# Fitting a Minibinder to a DUF669 Protein

A methionine projects from a loop of the target, a bacterial DUF669 domain-containing protein, and meets the first helix of a 64-residue minibinder.

Target sequence: MRFTPKTEEELQLMTLLEPGIYQFQVSTATNEMSKSGNEMIKLTLNIWDKDGRLHFIYDYLLEAMGYKLRHFCETTGLIDKYDHGEINVTDCINRQGYVELAIQEGKLKDNGERYPSRNSVKDYIKKSKVESANDLNDDIPF

Starting binder: GREELLRRLERLLEELENAINYMYYDVDEVGSEEEAQKIKEEFGVEIDSLIKQILEVRRELRAQ

Co-folded model of the target and the binder:
Amino acid sequence: MRFTPKTEEELQLMTLLEPGIYQFQVSTATNEMSKSGNEMIKLTLNIWDKDGRLHFIYDYLLEAMGYKLRHFCETTGLIDKYDHGEINVTDCINRQGYVELAIQEGKLKDNGERYPSRNSVKDYIKKSKVESANDLNDDIPF
Amino acid sequence: GREELLRRLERLLEELENAINYMYYDVDEVGSEEEAQKIKEEFGVEIDSLIKQILEVRRELRAQ
């Protein structure tokens, strides 16, 4: 088999999703804690690109990012958990919703090189907001 | 004023997201346990500092 070799950096750039809104499903959720005891939930999100390829994107739920936490609960149907001030890892697993992704540059190392770029979660988006943005009858003949 | 606090909150939230990503994504990209531990220590401290600052800015916003 012949092939065109790519660097690790090139392969990582090829796996980046373009900025935009994607449907996701929570694959895993685990409890995490900061050094001083701030509770967090680490999520792995399943996201399928336009070609049907699966991507794994990490995100973190924590009180300090309260708008994103609330929007996660809204898009996944967990707003009752948010309103009661408690969300557990078991609440998150297999939940589906919509996420807005961006691309974030890696941190600059001391040697002048950067860690690889990655997708980041900019926000979570209500299904109703996505549906009204896509409600264009002229482009979808039925 | 309130607009300045909101701009500061936005910057702090961006910095926190960056620090979390550096700690959890960039740790996985290093090939050395020593370098990985250095990243965890550095950004673990920064994450806690940013959380405290965000909570303080929010408290000040609520007092207005």

All the structures and binding outcomes here are computed, and none is measured.

Initially, binder helix 1 runs from that methionine, target M65, past target Y60 to target R118, while helix 2 meets target S36 and A64. Each variant mutates the template, the best binder so far. Residues belong to the binder unless marked as the target's.

## 1. I51K

Q: What does I51K do in helix 2?

A: It is predicted to destabilize the complex. I51 rests against target N38, L62 and A64, while the lysine variant cannot be placed reliably. Burying a charge in this largely nonpolar spot is probably costly.

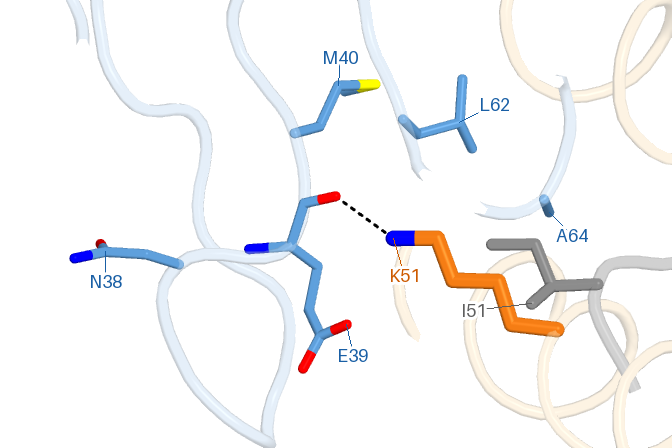
I51K, old side chain gray and new orange, with target N38, M40, L62 and A64 in blue. The close-ups each come from a single predicted structure, whose polar contacts are dashed; the text counts only contacts that most of the models share.

## 2. Y25F+D48S

Q: How does Y25F+D48S, one mutation per helix, fare?

A: The pair is predicted to be severely damaging. Y25 hydrogen-bonds to the backbone of target Y58, and D48 to target S34, S36 and N38. The new pose is uncertain, so either the missing tyrosine hydroxyl or the missing carboxylate could be responsible.

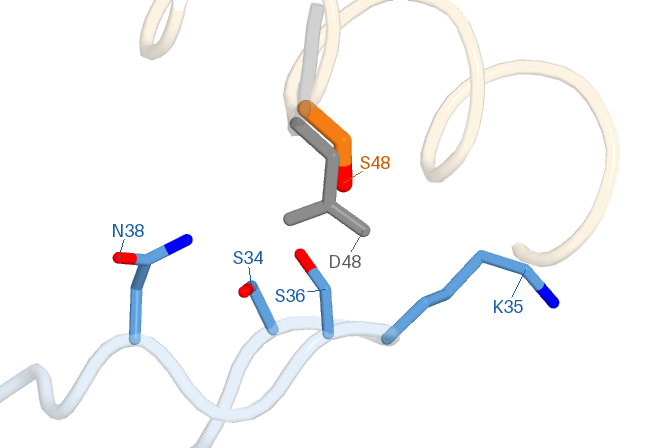
D48S laid onto the earlier pose, with target S34, K35, S36 and N38.

## 3. E41Q

Q: What follows when E41Q removes a charge from helix 2?

A: It is predicted to be tolerated, with no real change, and the template stays. Glutamate only grazes target K35; glutamine hydrogen-bonds to it, which may be worth little where water competes.

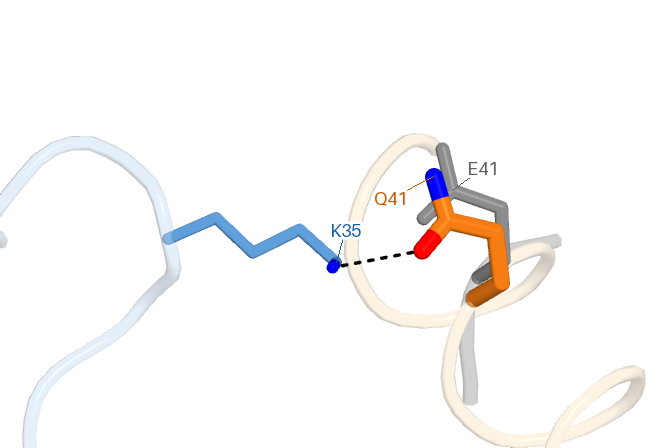
E41Q beside target K35.

## 4. E17M

Q: Does E17M, in helix 1, make a difference?

A: Predicted stability is about the same, so E17 remains. Both side chains lean on target M65, suggesting that glutamate's nonpolar stem already supplies the useful contact.

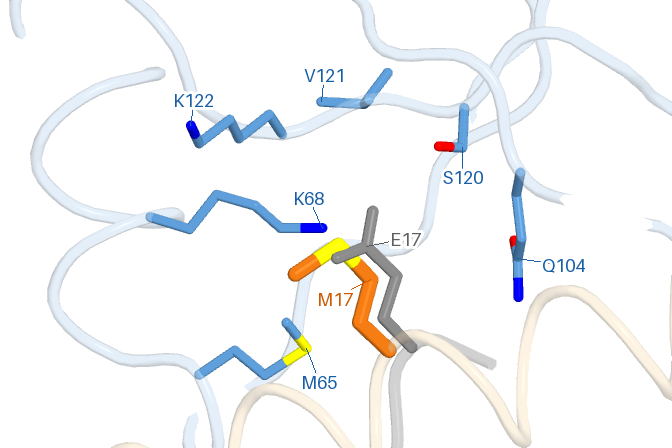
E17M with target M65, K68, Q104 and S120.

## 5. L16F

Q: And L16F, one position earlier?

A: This is predicted to be damaging. Leucine lies against target M65, and phenylalanine yields no dependable pose. The rigid ring may fit poorly in that space.

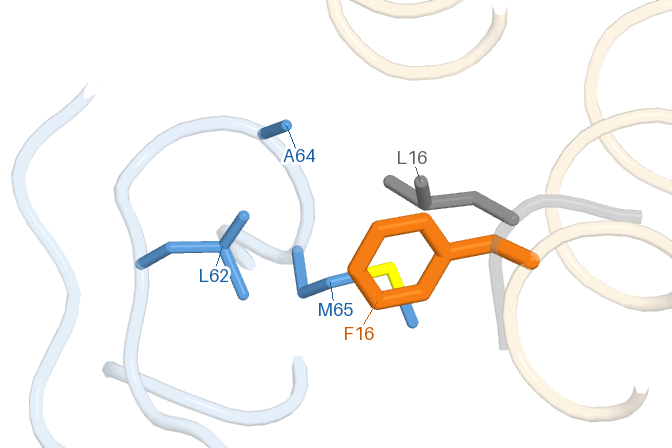
L16F near target L62, A64 and M65.

## 6. E41D+L55F

Q: What comes of E41D+L55F, both in helix 2?

A: Together they are predicted to stabilize the complex, and both enter the template. D41 forms a salt bridge with target K35, which glutamate only brushed. F55 covers target E63 and A64, where leucine had no lasting contact, although R58 loses its hydrogen bond to the backbone of target E63. Either mutation could supply the gain.

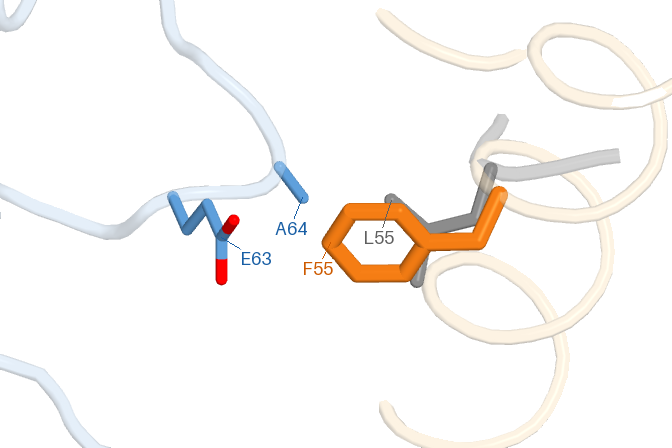
L55F with target E63 and A64.

## 7. E35F+G44F

Q: How does helix 2 respond to E35F+G44F?

A: The variant is predicted to destabilize the complex greatly. In the template, E35 has no persistent target contact and G44 skims target K35. A ring replacing glycine might crowd that loop, but without a trustworthy pose the cause stays open.

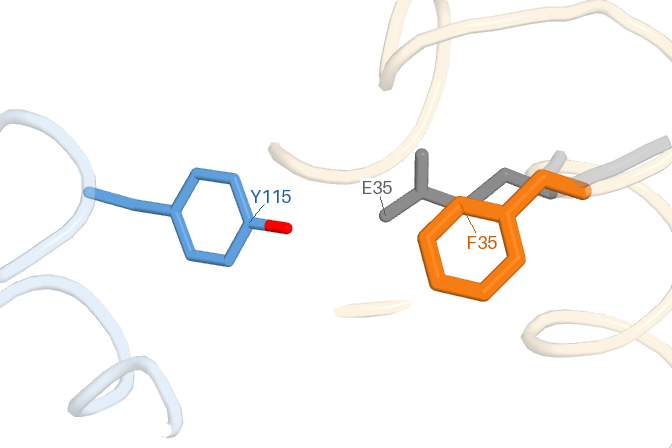
E35F laid onto the earlier pose, with target Y115.

## 8. R58Q

Q: What about R58Q, toward the end of helix 2?

A: It is predicted to be advantageous and is carried forward. Arginine contacts target A64 and hydrogen-bonds to its backbone, whereas glutamine hardly reaches it, so local contacts do not explain the gain. Changes elsewhere may contribute: I20 meets target M40 and D26 pairs with target K107, though Y25 leaves target Y58.

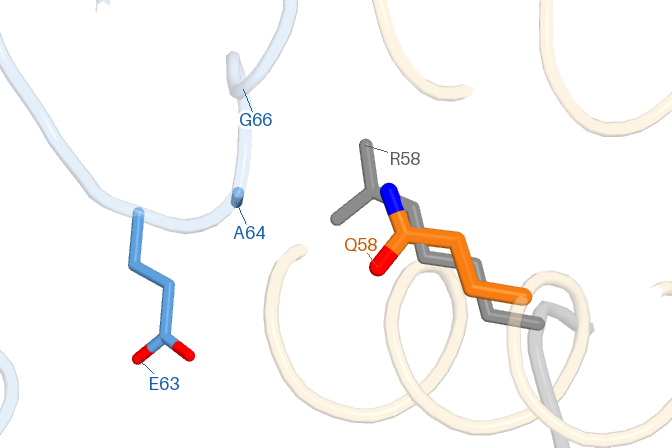
R58Q near target E63, A64 and G66.

## 9. D41W

Q: What happens when D41W exchanges an acid for a large ring?

A: The exchange is predicted to be damaging. Tryptophan still touches target K35 but cannot form aspartate's salt bridge. Contact alone seems a poor substitute for that charge pair, though other contacts also rearrange.

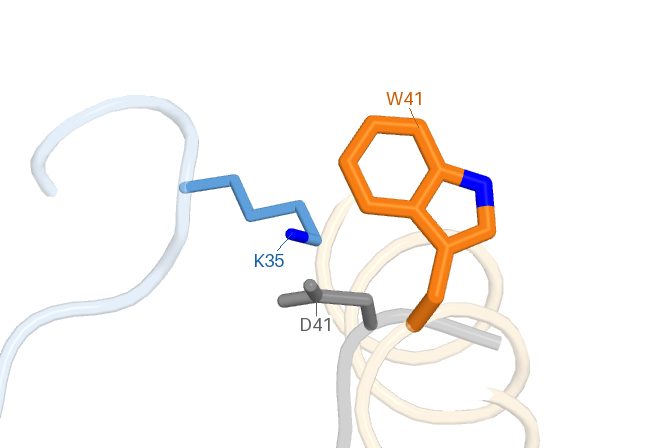
D41W and target K35, with the old binder laid onto the new pose.

## 10. N21H

Q: Where does N21H, in helix 1, lead?

A: It is predicted to stabilize the complex and joins the template. Asparagine touches target Y60 and hydrogen-bonds to target Q104; histidine instead lies against target R118 and hydrogen-bonds to it. E17 gains a salt bridge and N18 a hydrogen bond to the same arginine. This polar cluster plausibly accounts for the benefit.

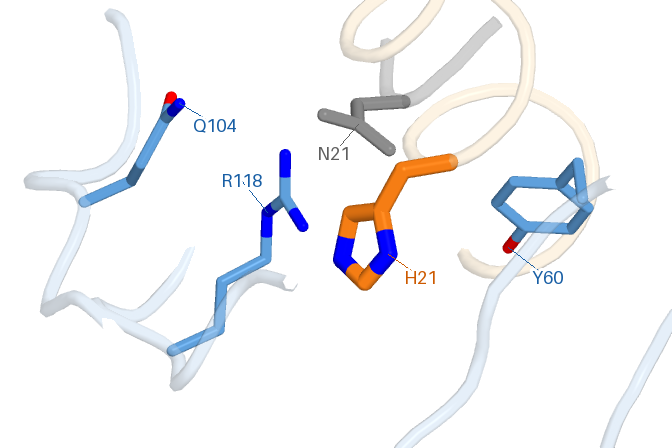
N21H with target Y60, Q104 and R118.

## 11. Y24I+I51N

Q: What is the effect of Y24I+I51N, spanning both helices?

A: It is predicted to be very damaging. Y24 hydrogen-bonds to target E32 and nestles among target M40, K42 and Y60; isoleucine keeps only the last. N51 retains target N38 but gives up target L62 and A64. Both mutations shed nonpolar contact, and their shares cannot be separated.

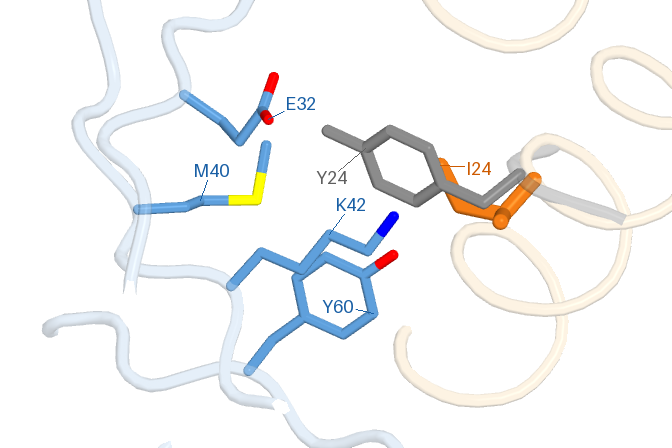
Y24I with target E32, M40, K42 and Y60.

## 12. I47M+I54R

Q: Suppose helix 2 carries I47M+I54R?

A: Strong destabilization is predicted. M47 reaches target S34 and M40, where isoleucine only grazed the former, and R54 adds a backbone hydrogen bond to the existing contact with target A64. However, L13 leaves target M65, E17 loses its salt bridge, and Y24 loses its bond to target E32. Those losses may outweigh the local gains.

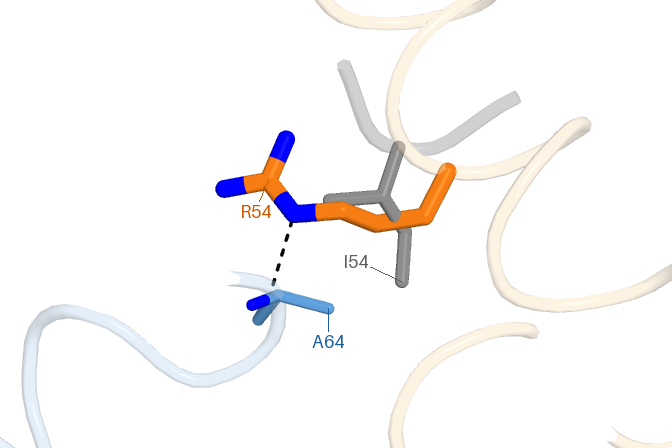
I54R beside target A64.

## 13. D26Y+D48W

Q: What results when D26Y+D48W puts an aromatic ring on each helix?

A: The combination is predicted to be highly damaging. D26 hydrogen-bonds to target Y115, and D48 to target S34, S36 and N38. The variant sits in a different pose, with W48 making no stable contact and Y26 bonding to target D59, K68 and the backbone of Y60. Losing the D48 network may be what unseats the binder.

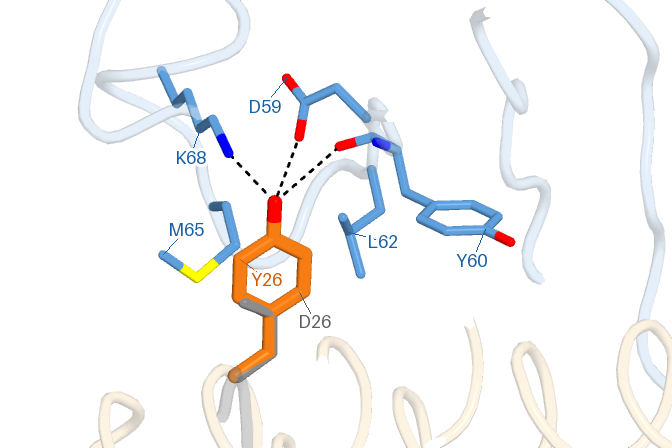
D26Y with target D59, Y60, L62, M65 and K68, the old binder laid onto the new pose.

## 14. N18R

Q: How does N18R play out in helix 1?

A: It is predicted to destabilize the complex sharply. Asparagine hydrogen-bonds to target R118, while arginine merely brushes target Q104. The pose shifts and E17 loses its salt bridge, consistent with repulsion between the two arginines.

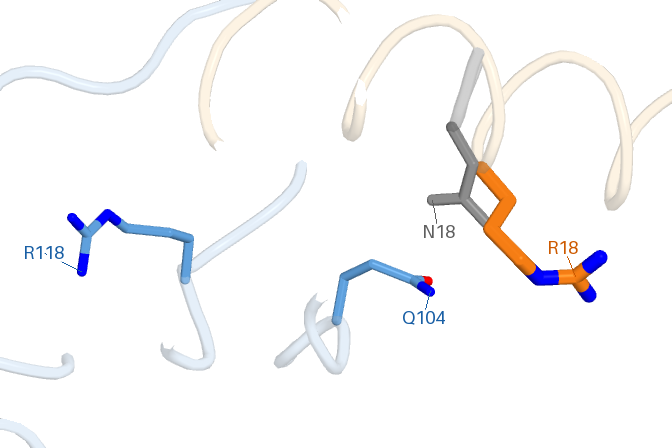
N18R with target Q104 and R118.

## 15. L13V

Q: What does shortening a helix 1 side chain through L13V do?

A: It is predicted to be tolerated, without clear gain, so L13 stays. Leucine sits against target M65, whereas valine only skims target A64 and M65. Close packing here appears dispensable.

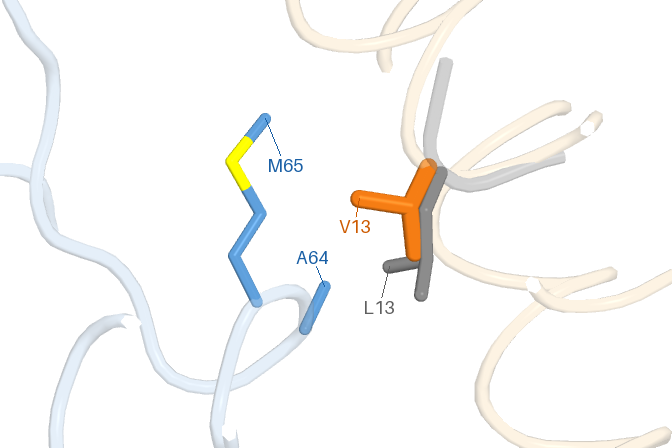
L13V near target A64 and M65.

## 16. D41G

Q: And if D41G removes a helix 2 side chain altogether?

A: That is predicted to be severely damaging. The salt bridge with target K35 dwindles to a faint touch, and Y24 loses its bond to target E32. Glycine also tends to loosen helices, which may explain why it fares worse than tryptophan did.

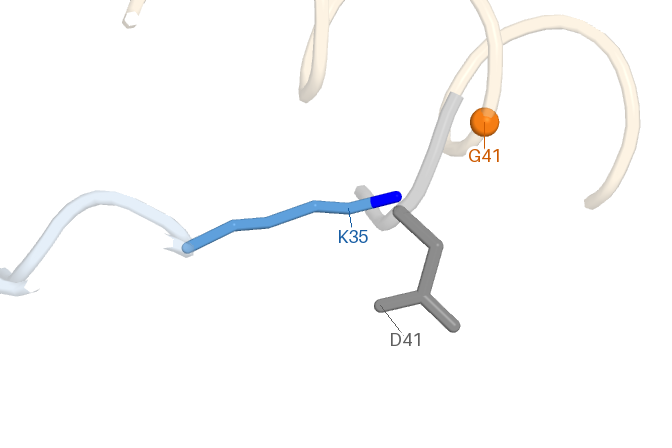
D41G beside target K35.

## 17. H21D+Y24M

Q: What should we expect from H21D+Y24M, a turn apart on helix 1?

A: A large loss of stability is predicted. D21 touches target Q104 instead of target R118, and E17 and N18 lose their bonds to that arginine too. M24 contacts target Y58 and Y60 but lacks the hydroxyl that bonded to target E32. Either disruption could be decisive.

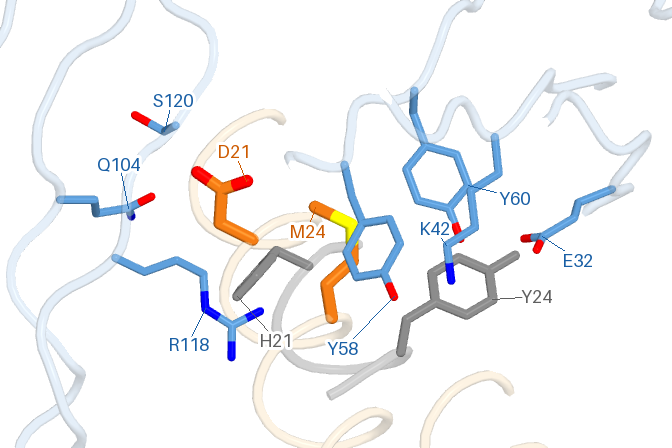
H21D+Y24M with target E32, Y58, Y60, Q104 and R118.

## 18. L16V+D41E

Q: How does L16V+D41E, one change on each helix, turn out?

A: It is predicted to destabilize the complex substantially. Valine scarcely reaches target M65, which leucine pressed against, and glutamate loses aspartate's salt bridge to target K35. Side-chain length seems to matter at one or both positions.

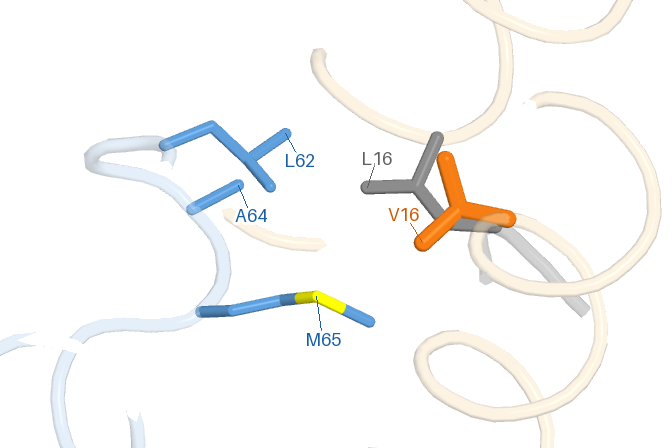
L16V with target L62, A64 and M65.

## 19. I54W

Q: What does I54W bring to helix 2?

A: It is predicted to be very damaging. Tryptophan keeps isoleucine's contact with target A64, bonds to its backbone and reaches target E63. Yet F55 and Q58 lose their contacts with target A64, and D48 its bond to target N38. The bulky ring probably displaces its neighbours.

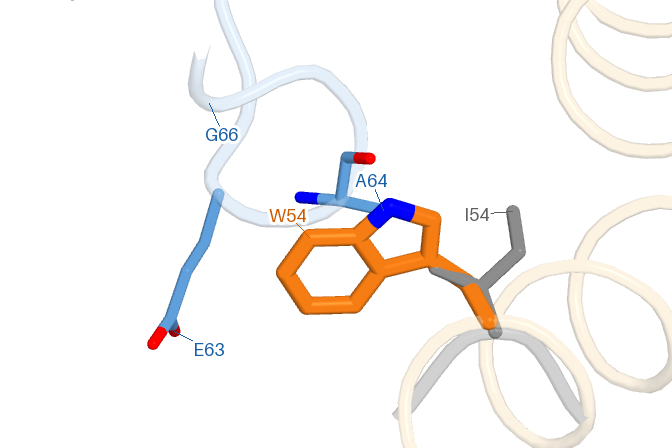
I54W with target E63, A64 and G66.

## What this target wants

The best design carries N21H+E41D+L55F+R58Q and is predicted to form a far more stable complex than the starting binder, in a confidently modelled pose.

Final binder: GREELLRRLERLLEELENAIHYMYYDVDEVGSEEEAQKIKDEFGVEIDSLIKQIFEVQRELRAQ

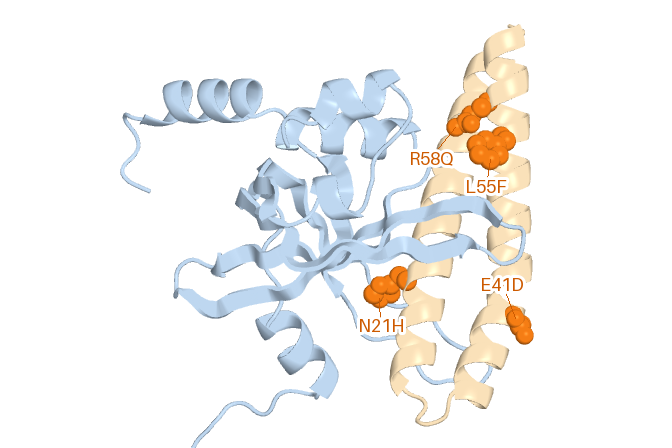
The final complex, target pale blue and binder pale orange, with side chains that differ from the start as orange spheres.

On helix 1, the predictions favor polar partners around target R118: acidic E17 and hydrogen-bonding N18 and H21. They also favor leucine at 16 against target M65, with more freedom at 13. I20 and Y24 cover target M40 and Y60, and the tyrosine hydroxyl reaches target E32, although neither position is tested alone.

On helix 2, they favor aspartate at 41 for target K35 and a nonpolar side chain at 51 for target L62 and A64. Isoleucine at 54 and glutamine at 58 suit the same target loop. The cases for F55 beside them, and for D48 bonding to target S34, S36 and N38, rest on paired mutations.

The predictions disfavor positive charge at 18 or 51, large rings at 16 or 54, and glycine or tryptophan at 41. They also warn against judging a mutation by its own contacts, since a side chain that touches more of the target can cost its neighbours their hold.